Side-chain choices for a minibinder against a bacterial OB domain

The surface covered on our target, a bacterial OB domain-containing protein, is made of strands and their connecting loops. It mixes charged side chains, nonpolar patches and exposed backbone groups. The binder is a helical protein of 83 residues that faces this surface mainly with its third and fourth helices.

Target sequence: MGVLEGVRRFLHRVTESDEERLREEILAWASSVPGTIRIAEAPMRTRVRVAGVVKRITVHPEHGLEALEAVISDGSGELSVLWMGRRTIPGLTLGSRVVVEGVIGAHRQGRRMVNPSFEFSA

Starting binder sequence: SEEIRRQLDEFFRERGLTAEMPIEQLVAAAKELVPILAKVFNDNELENYARQVQRAHRSGSPRLVLGAIYSAYIEALDYLAEQ

The predicted pose of the binder on its target:
């Protein structure tokens, strides 16, 4: 095996290791939150609690109302969360750790929980 | 499924719901939507809808009650599209 191949393999390992460590840390945190289920394992059309970290937040109009959308991750997957009738939730920003409770339904772009109750978690 | 979608669309067309309406009118409309939703939603989803409407009503915000109603519409459309 040549030196260039060894260097390539080392760099690949290092960068993936850092991303994997972060994902594992998020997963460990989310798994520690009582009463929650992993996003990847959450059943649809049943009320569930999910812990996640906000990765993206946008506001857009929907049927003449302002809709606040957040994508959260728990390390096992991503969940789109939509609140209708509001533009903001105080304290809800990128990196916020939250627990949402509601029903996950199908959406063209993946799983979505609409108008859940929520709380902040450490 | 096309029939249920027409009933949903007609519900909204007939009522012209806006956030400027008195909150009690919006809550009444939310209750009137239940029989149509029951054709698409299971019991868990219907209960979840009722909880959303109750939370919004307690807030005193007509806009949040309307948000709950349209949230149910969006979810119902998603389920009908799966069929």
């Amino acid at each position: 095996m040549g030196v260039l191949e060894g260097v390539r393999r080392f760099l690949h390992r290092v960068t993936e290791s850092d991303e994997e460590r972060l994902r594992e840390e998020i997963l460990a945190w989310a798994s520690s939150v009582p009463g929650t289920i992993r996003i990847a394992e959450a059943p649809m059309r049943t009320r569930v609690r999910v812990a996640g970290v906000v990765k993206r937040i946008t506001v857009h109009p929907e049927h003449g109302l302002e809709a606040l959308e957040a994508v959260i991750s728990d390390g096992s997957g991503e969940l789109s969360v939509l609140w209708m009738g509001r533009r903001t939730i105080p304290g809800l920003t990128l990196g916020s750790r939250v627990v949402v409770e509601g029903v996950i339904g199908a959406h063209r772009q993946g799983r979505r929980m609409v108008n859940p109750s929520f709380e902040f978690s450490a | 499924s096309e029939e249920i979608r027409r009933q949903l669309d007609e519900f909204f067309r007939e009522r012209g719901l806006t956030a400027e309406m008195p909150i009690e009118q919006l809550v009444a409309a939310a209750k009137e939507l239940v029989p149509i939703l029951a054709k698409v939603f299971n019991d868990n989803e219907l209960e979840n809808y009722a909880r959303q409407v109750q939370r919004a009503h307690r807030s005193g915000s007509p806009r949040l009650v309307l948000g709950a109603i349209y949230s149910a519409y969006i979810e119902a459309l998603d389920y009908l599209a799966e069929q």

All structures and binding outcomes here are computer predictions, not measurements. Each mutant is built on the best design so far, the incumbent, and compared with it.

Our model suggests that Tyr70Leu enhances recognition of the target. On helix 4, the tyrosine lies against target His63, Leu65 and Met84. Leucine keeps the latter two, and binder Ile74 takes up contact with His63. A compact aliphatic side chain may fit this nonpolar patch better, although other contacts shift too, including a lost salt bridge from binder Asp78 to target Arg112. The mutation is carried forward.

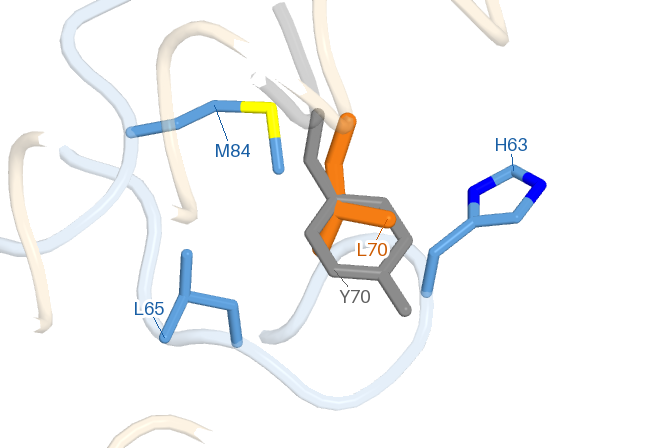
Tyr70Leu beside target His63, Leu65 and Met84, with the old side chain gray, the new one orange and target residues blue. Each close-up shows one of several predicted models, with close polar atoms joined by dashes; some don't hold up in repeat predictions, and the text doesn't count them.

With Asn48Glu in place, the binder is predicted to outperform the incumbent. This helix 3 asparagine hydrogen-bonds to target Arg47 and touches Val103. Glutamate turns the hydrogen bond into a salt bridge and also reaches target Gly102. Charge pairing is the likely benefit, especially as binder Arg51 and Arg55 bring further positive charge near Arg47. Glu48 is kept.

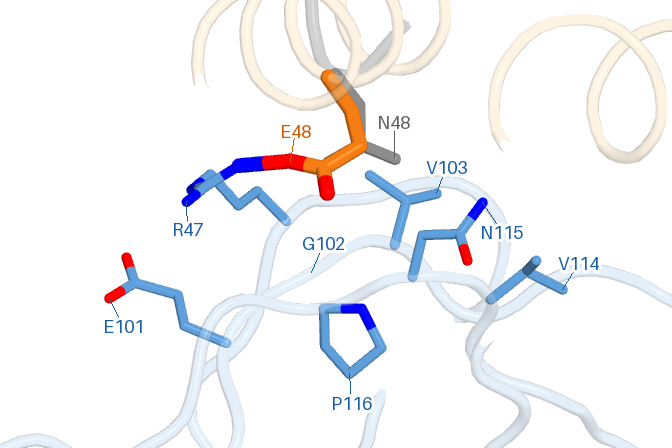
Asn48Glu with target Arg47, Gly102 and Val103.

Glu48His likely disfavors complex formation, and by a wide margin. Histidine hydrogen-bonds to target Arg47 and the Val114 backbone, but the salt bridge is gone, and binder Gln52 loses its own bond to Val114. Like asparagine, a mostly neutral histidine seems a poor substitute for a negative charge. Glu48 stays.

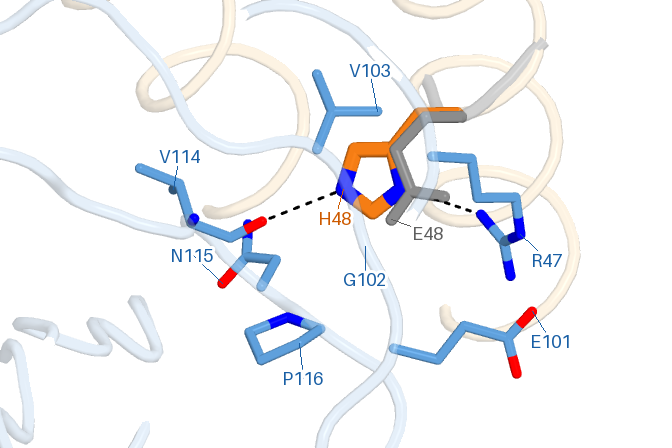
Glu48His with target Arg47, Val103 and Val114.

Of the incumbent and the Arg63Glu mutant, neither is predicted to be the better binder. Both side chains rest against target Gly85 from helix 4, so charge appears to matter little here. A tie leaves the incumbent in place.

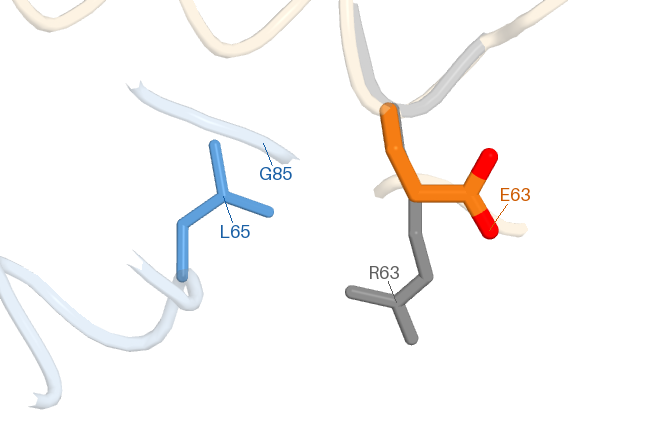
Arg63Glu with target Leu65 and Gly85.

After Asn44Gln, predicted affinity holds. This helix 3 residue still touches target Thr46, while its hydrogen bond moves from the backbone of target Arg45 to that of Arg47. The longer amide apparently makes an even trade.

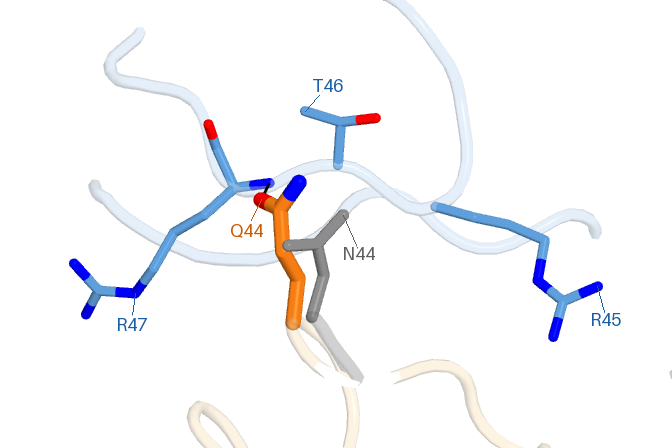
Asn44Gln with target Arg45, Thr46 and Arg47.

Put simply, Leu66Lys/Glu75Leu is expected to leave the binder sticking just as before. Both sites are on helix 4. Lys66 gives up most of the contact with target Leu65, and position 75 moves from target Val114 to Gly105 and His107. New hydrogen bonds from binder Gln52 and Asp78 to the target backbone may offset the losses, but the two mutations' effects cannot be separated here.

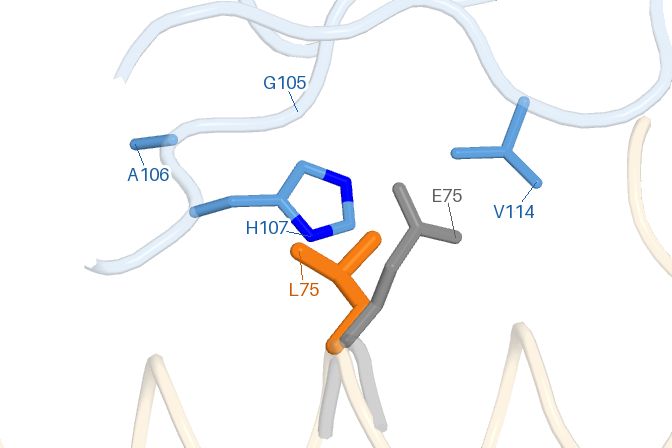
Glu75Leu with target Gly105, His107 and Val114.

Our model suggests that Asn44Thr/Arg63Thr does not affect recognition of the target. Thr44 lacks the hydrogen bond to the target's Arg45 backbone but sits against Thr46 and Arg47, while Thr63 still meets target Gly85. Neither original side chain seems essential.

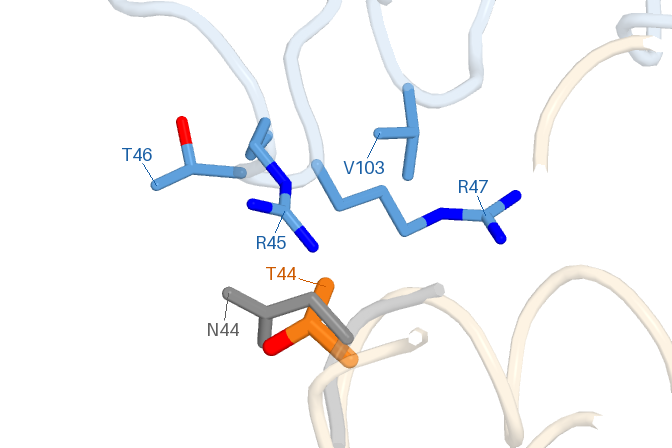
Asn44Thr with target Arg45, Thr46 and Arg47.

With Glu48Arg/Gln52Gly in place, the binder is predicted to fall far short of the incumbent. Arg48 forfeits the salt bridge to target Arg47 and only grazes Val103. Gly52, a turn along helix 3, loses glutamine's hydrogen bonds to target Asn115 and the Val114 backbone. Binder Asn42 and Asn44 also release the backbone of target Arg45. Either mutation could be costly, and neither is kept.

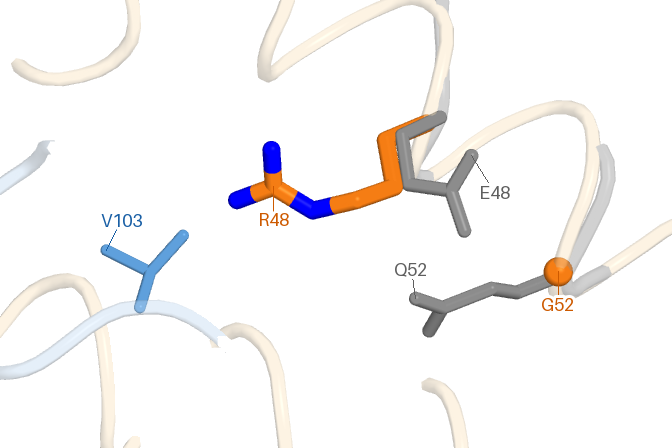
Glu48Arg/Gln52Gly near target Val103, with the old binder laid onto the new pose.

Ser71Gly/Glu82Gln likely favors complex formation, according to the model. On helix 4, Ser71 touches target Met84 and Val114 and hydrogen-bonds to Asn115, whereas glycine only brushes them. Target Asn115 gains a hydrogen bond from the backbone of binder Gly67, and binder Gln52 shifts its bond from Asn115's side chain to its backbone. Near the helix end, Gln82 bonds to the backbone of target Ala106, where glutamate had no lasting contact. The gain could come from extra room at 71, the new bond at 82, or both. The pair is carried forward.

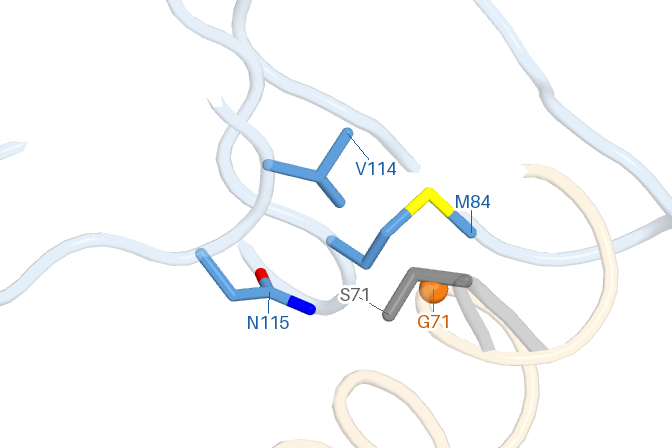
Ser71Gly with target Met84, Val114 and Asn115.

Between the incumbent and the Tyr73Lys/Ile74Leu mutant, the model finds no better binder. Both helix 4 positions keep touching target His63, and Leu74 adds target Glu62 without evident benefit.

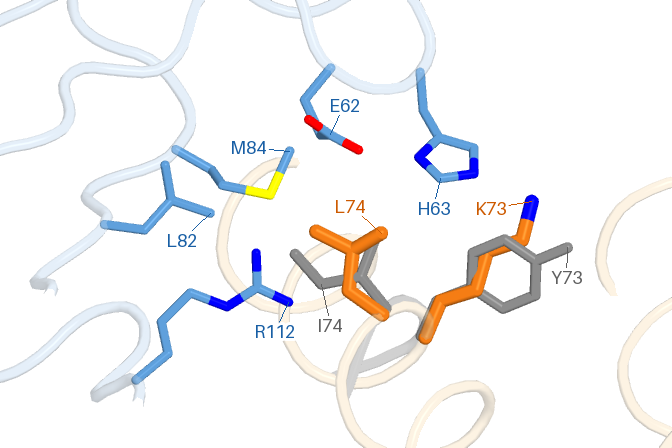
Tyr73Lys/Ile74Leu with target Glu62, His63 and Met84.

Following Glu75Gln, computed affinity is essentially unchanged. Glutamate lies against target Val114, while glutamine only skims Gly105 and Arg112. Both the charge and that packing appear dispensable.

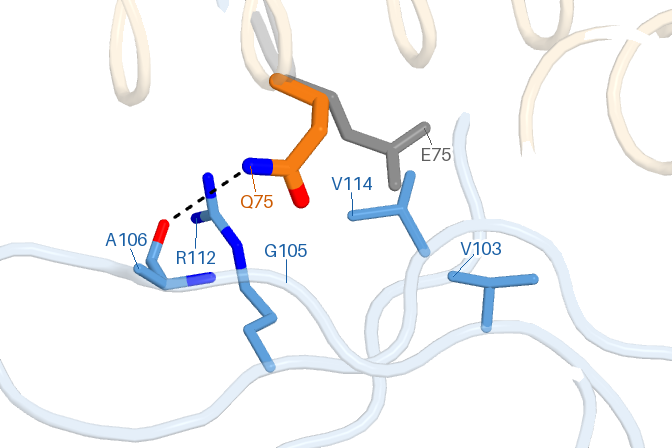
Glu75Gln with target Gly105, Arg112 and Val114.

In short, Glu75Leu alone is predicted to make the binder stick no more or less tightly. Leucine leaves target Val114 and hardly reaches Gly105. Binder Gln82 also loses its bond to target Ala106, which hints that this bond is not critical.

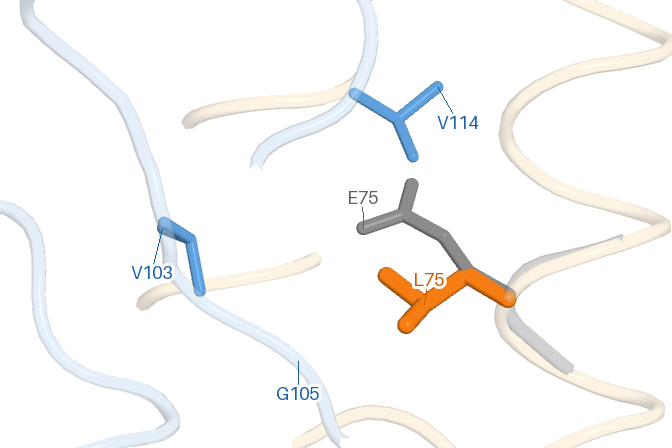
Glu75Leu with target Val103, Gly105 and Val114.

Our model suggests that Gly67Leu hinders recognition of the target. The backbone hydrogen bond from this helix 4 site to target Asn115 survives, and leucine adds contacts with Met84 and Gly85. However, binder Arg63 and Leu66 come away from target Leu65, and binder Leu64 from Gly85. The bulk probably props its neighbors off the surface, so a side chain can gain contacts while the interface suffers. Gly67 stays.

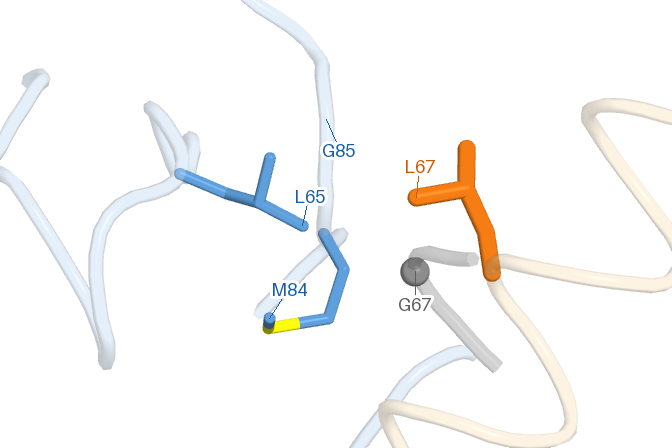
Gly67Leu with target Leu65, Met84 and Gly85.

With Leu64Lys in place, the modelled binder matches the incumbent. Leucine on helix 4 touches target Gly85, whereas lysine sits near the like charge of target Arg86. The contacts do not explain why this goes unpenalized.

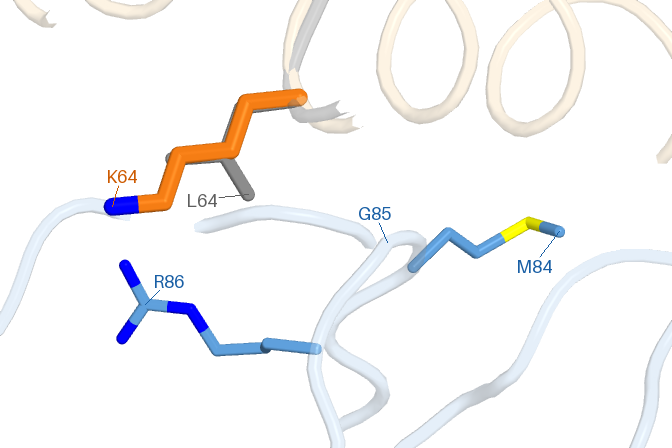
Leu64Lys with target Met84, Gly85 and Arg86.

Val40Ile/Arg55Lys is expected to leave complex formation unaffected. Position 40, on helix 2, bonds to target Arg45 through its backbone, which isoleucine preserves. On helix 3, Lys55 loses arginine's hydrogen bond to the target's Asn115 backbone and most of its contact with Ser117. It also no longer crowds the positive charge of target Arg47, which may compensate.

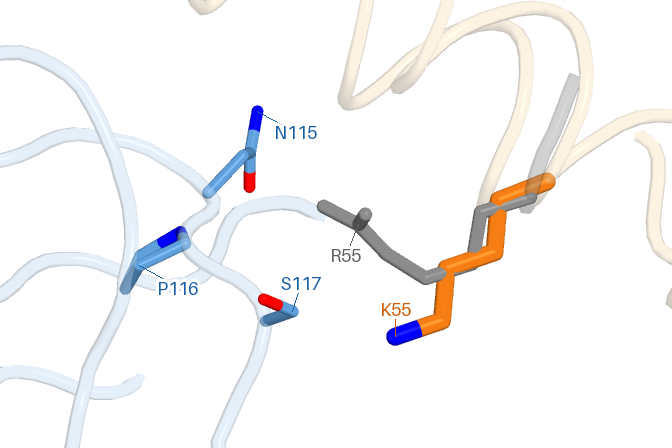
Arg55Lys with target Asn115, Pro116 and Ser117.

Of the incumbent and the Glu45His mutant, neither has the edge in predicted binding. This helix 3 residue exchanges a salt bridge with target Arg45 for contact with Val103. Compare the same substitution at position 48: salt bridges evidently differ greatly in worth.

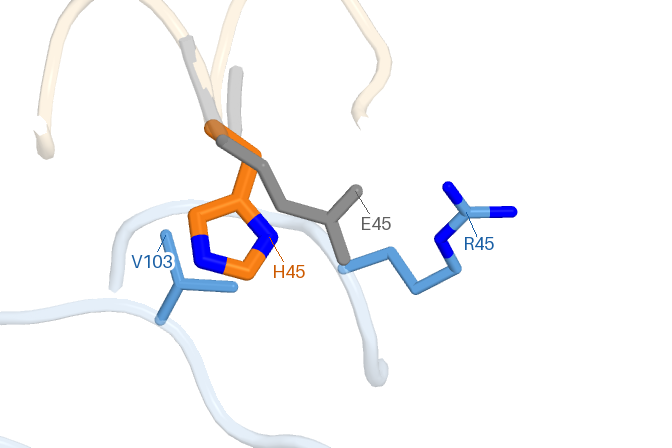
Glu45His with target Arg45 and Val103.

With Leu77Ser, modelled affinity holds. The helix 4 leucine only grazes target His63 and serine makes no stable contact, so there is probably little to lose.

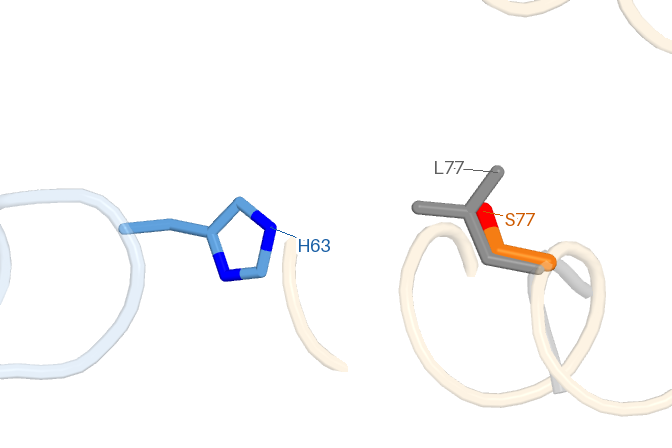
Leu77Ser with target His63.

Put simply, Leu64Trp/Gly71Leu is predicted to make the binder stick far less tightly. The binder docks differently: position 64 moves from target Gly85 to target Gly64 and Leu65, and position 71 leaves target Met84, Val114 and Asn115 for His63. Plausibly leucine cannot fit where glycine sat, although tryptophan may share the blame. Both are discarded.

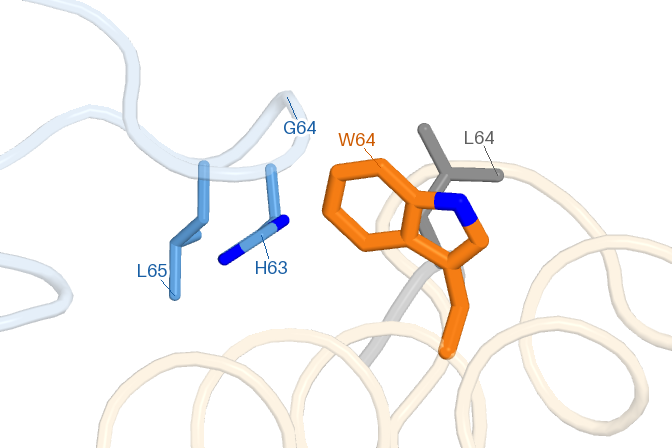
Leu64Trp near target His63, Gly64 and Leu65, with the old binder laid onto the new pose.

Our model suggests that Glu45Asp/Tyr73Phe leaves recognition as it was. The shorter acid still pairs with target Arg45, and the ring at 73 still meets target His63 without its hydroxyl. The incumbent stands.

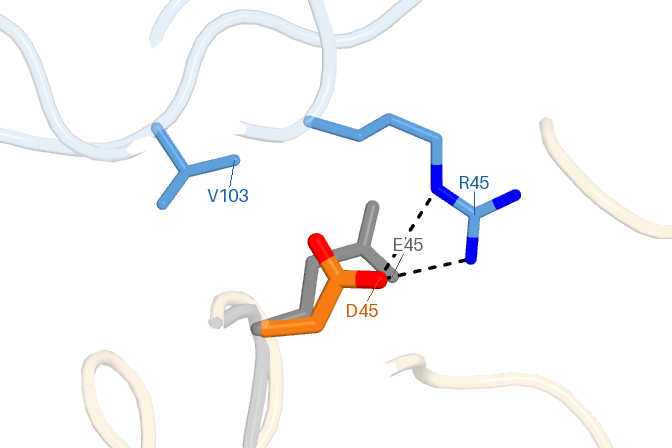
Glu45Asp with target Arg45 and Val103.

The best design overall is Asn48Glu/Tyr70Leu/Ser71Gly/Glu82Gln. It is predicted to bind far better than the start, and its interface is modelled with confidence.

Final binder sequence: SEEIRRQLDEFFRERGLTAEMPIEQLVAAAKELVPILAKVFNDNELEEYARQVQRAHRSGSPRLVLGAILGAYIEALDYLAQQ

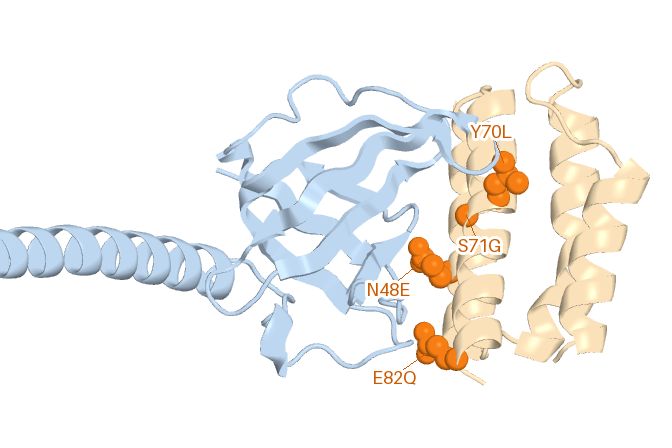
The final complex, with the target pale blue, the binder pale orange and side chains that differ from the start as orange spheres.

What does this target want from a binder? On helix 3, the predictions favor glutamate at 48, paired with target Arg47, over asparagine or histidine. Beside it, binder Gln52 bonds to the backbone of target Val114 and Asn115 and seems worth keeping, though it is never changed alone. On helix 4, they favor leucine over tyrosine at 70, against target Leu65 and Met84, and glycine at 67, where the binder backbone meets target Asn115. Glycine at 71 and glutamine at 82 are favored as a pair.

Binder positions 40, 44, 45, 55, 63, 66, 73, 74, 75 and 77 tolerate the substitutions tried, and 64 accepts lysine. The predictions argue against removing the negative charge at 48, reversing it while stripping the side chain from 52, and adding bulk at 67 or at 64 and 71 together. They favor a well-placed acid facing target Arg47 and a low-profile helix 4 that can lie close to the target.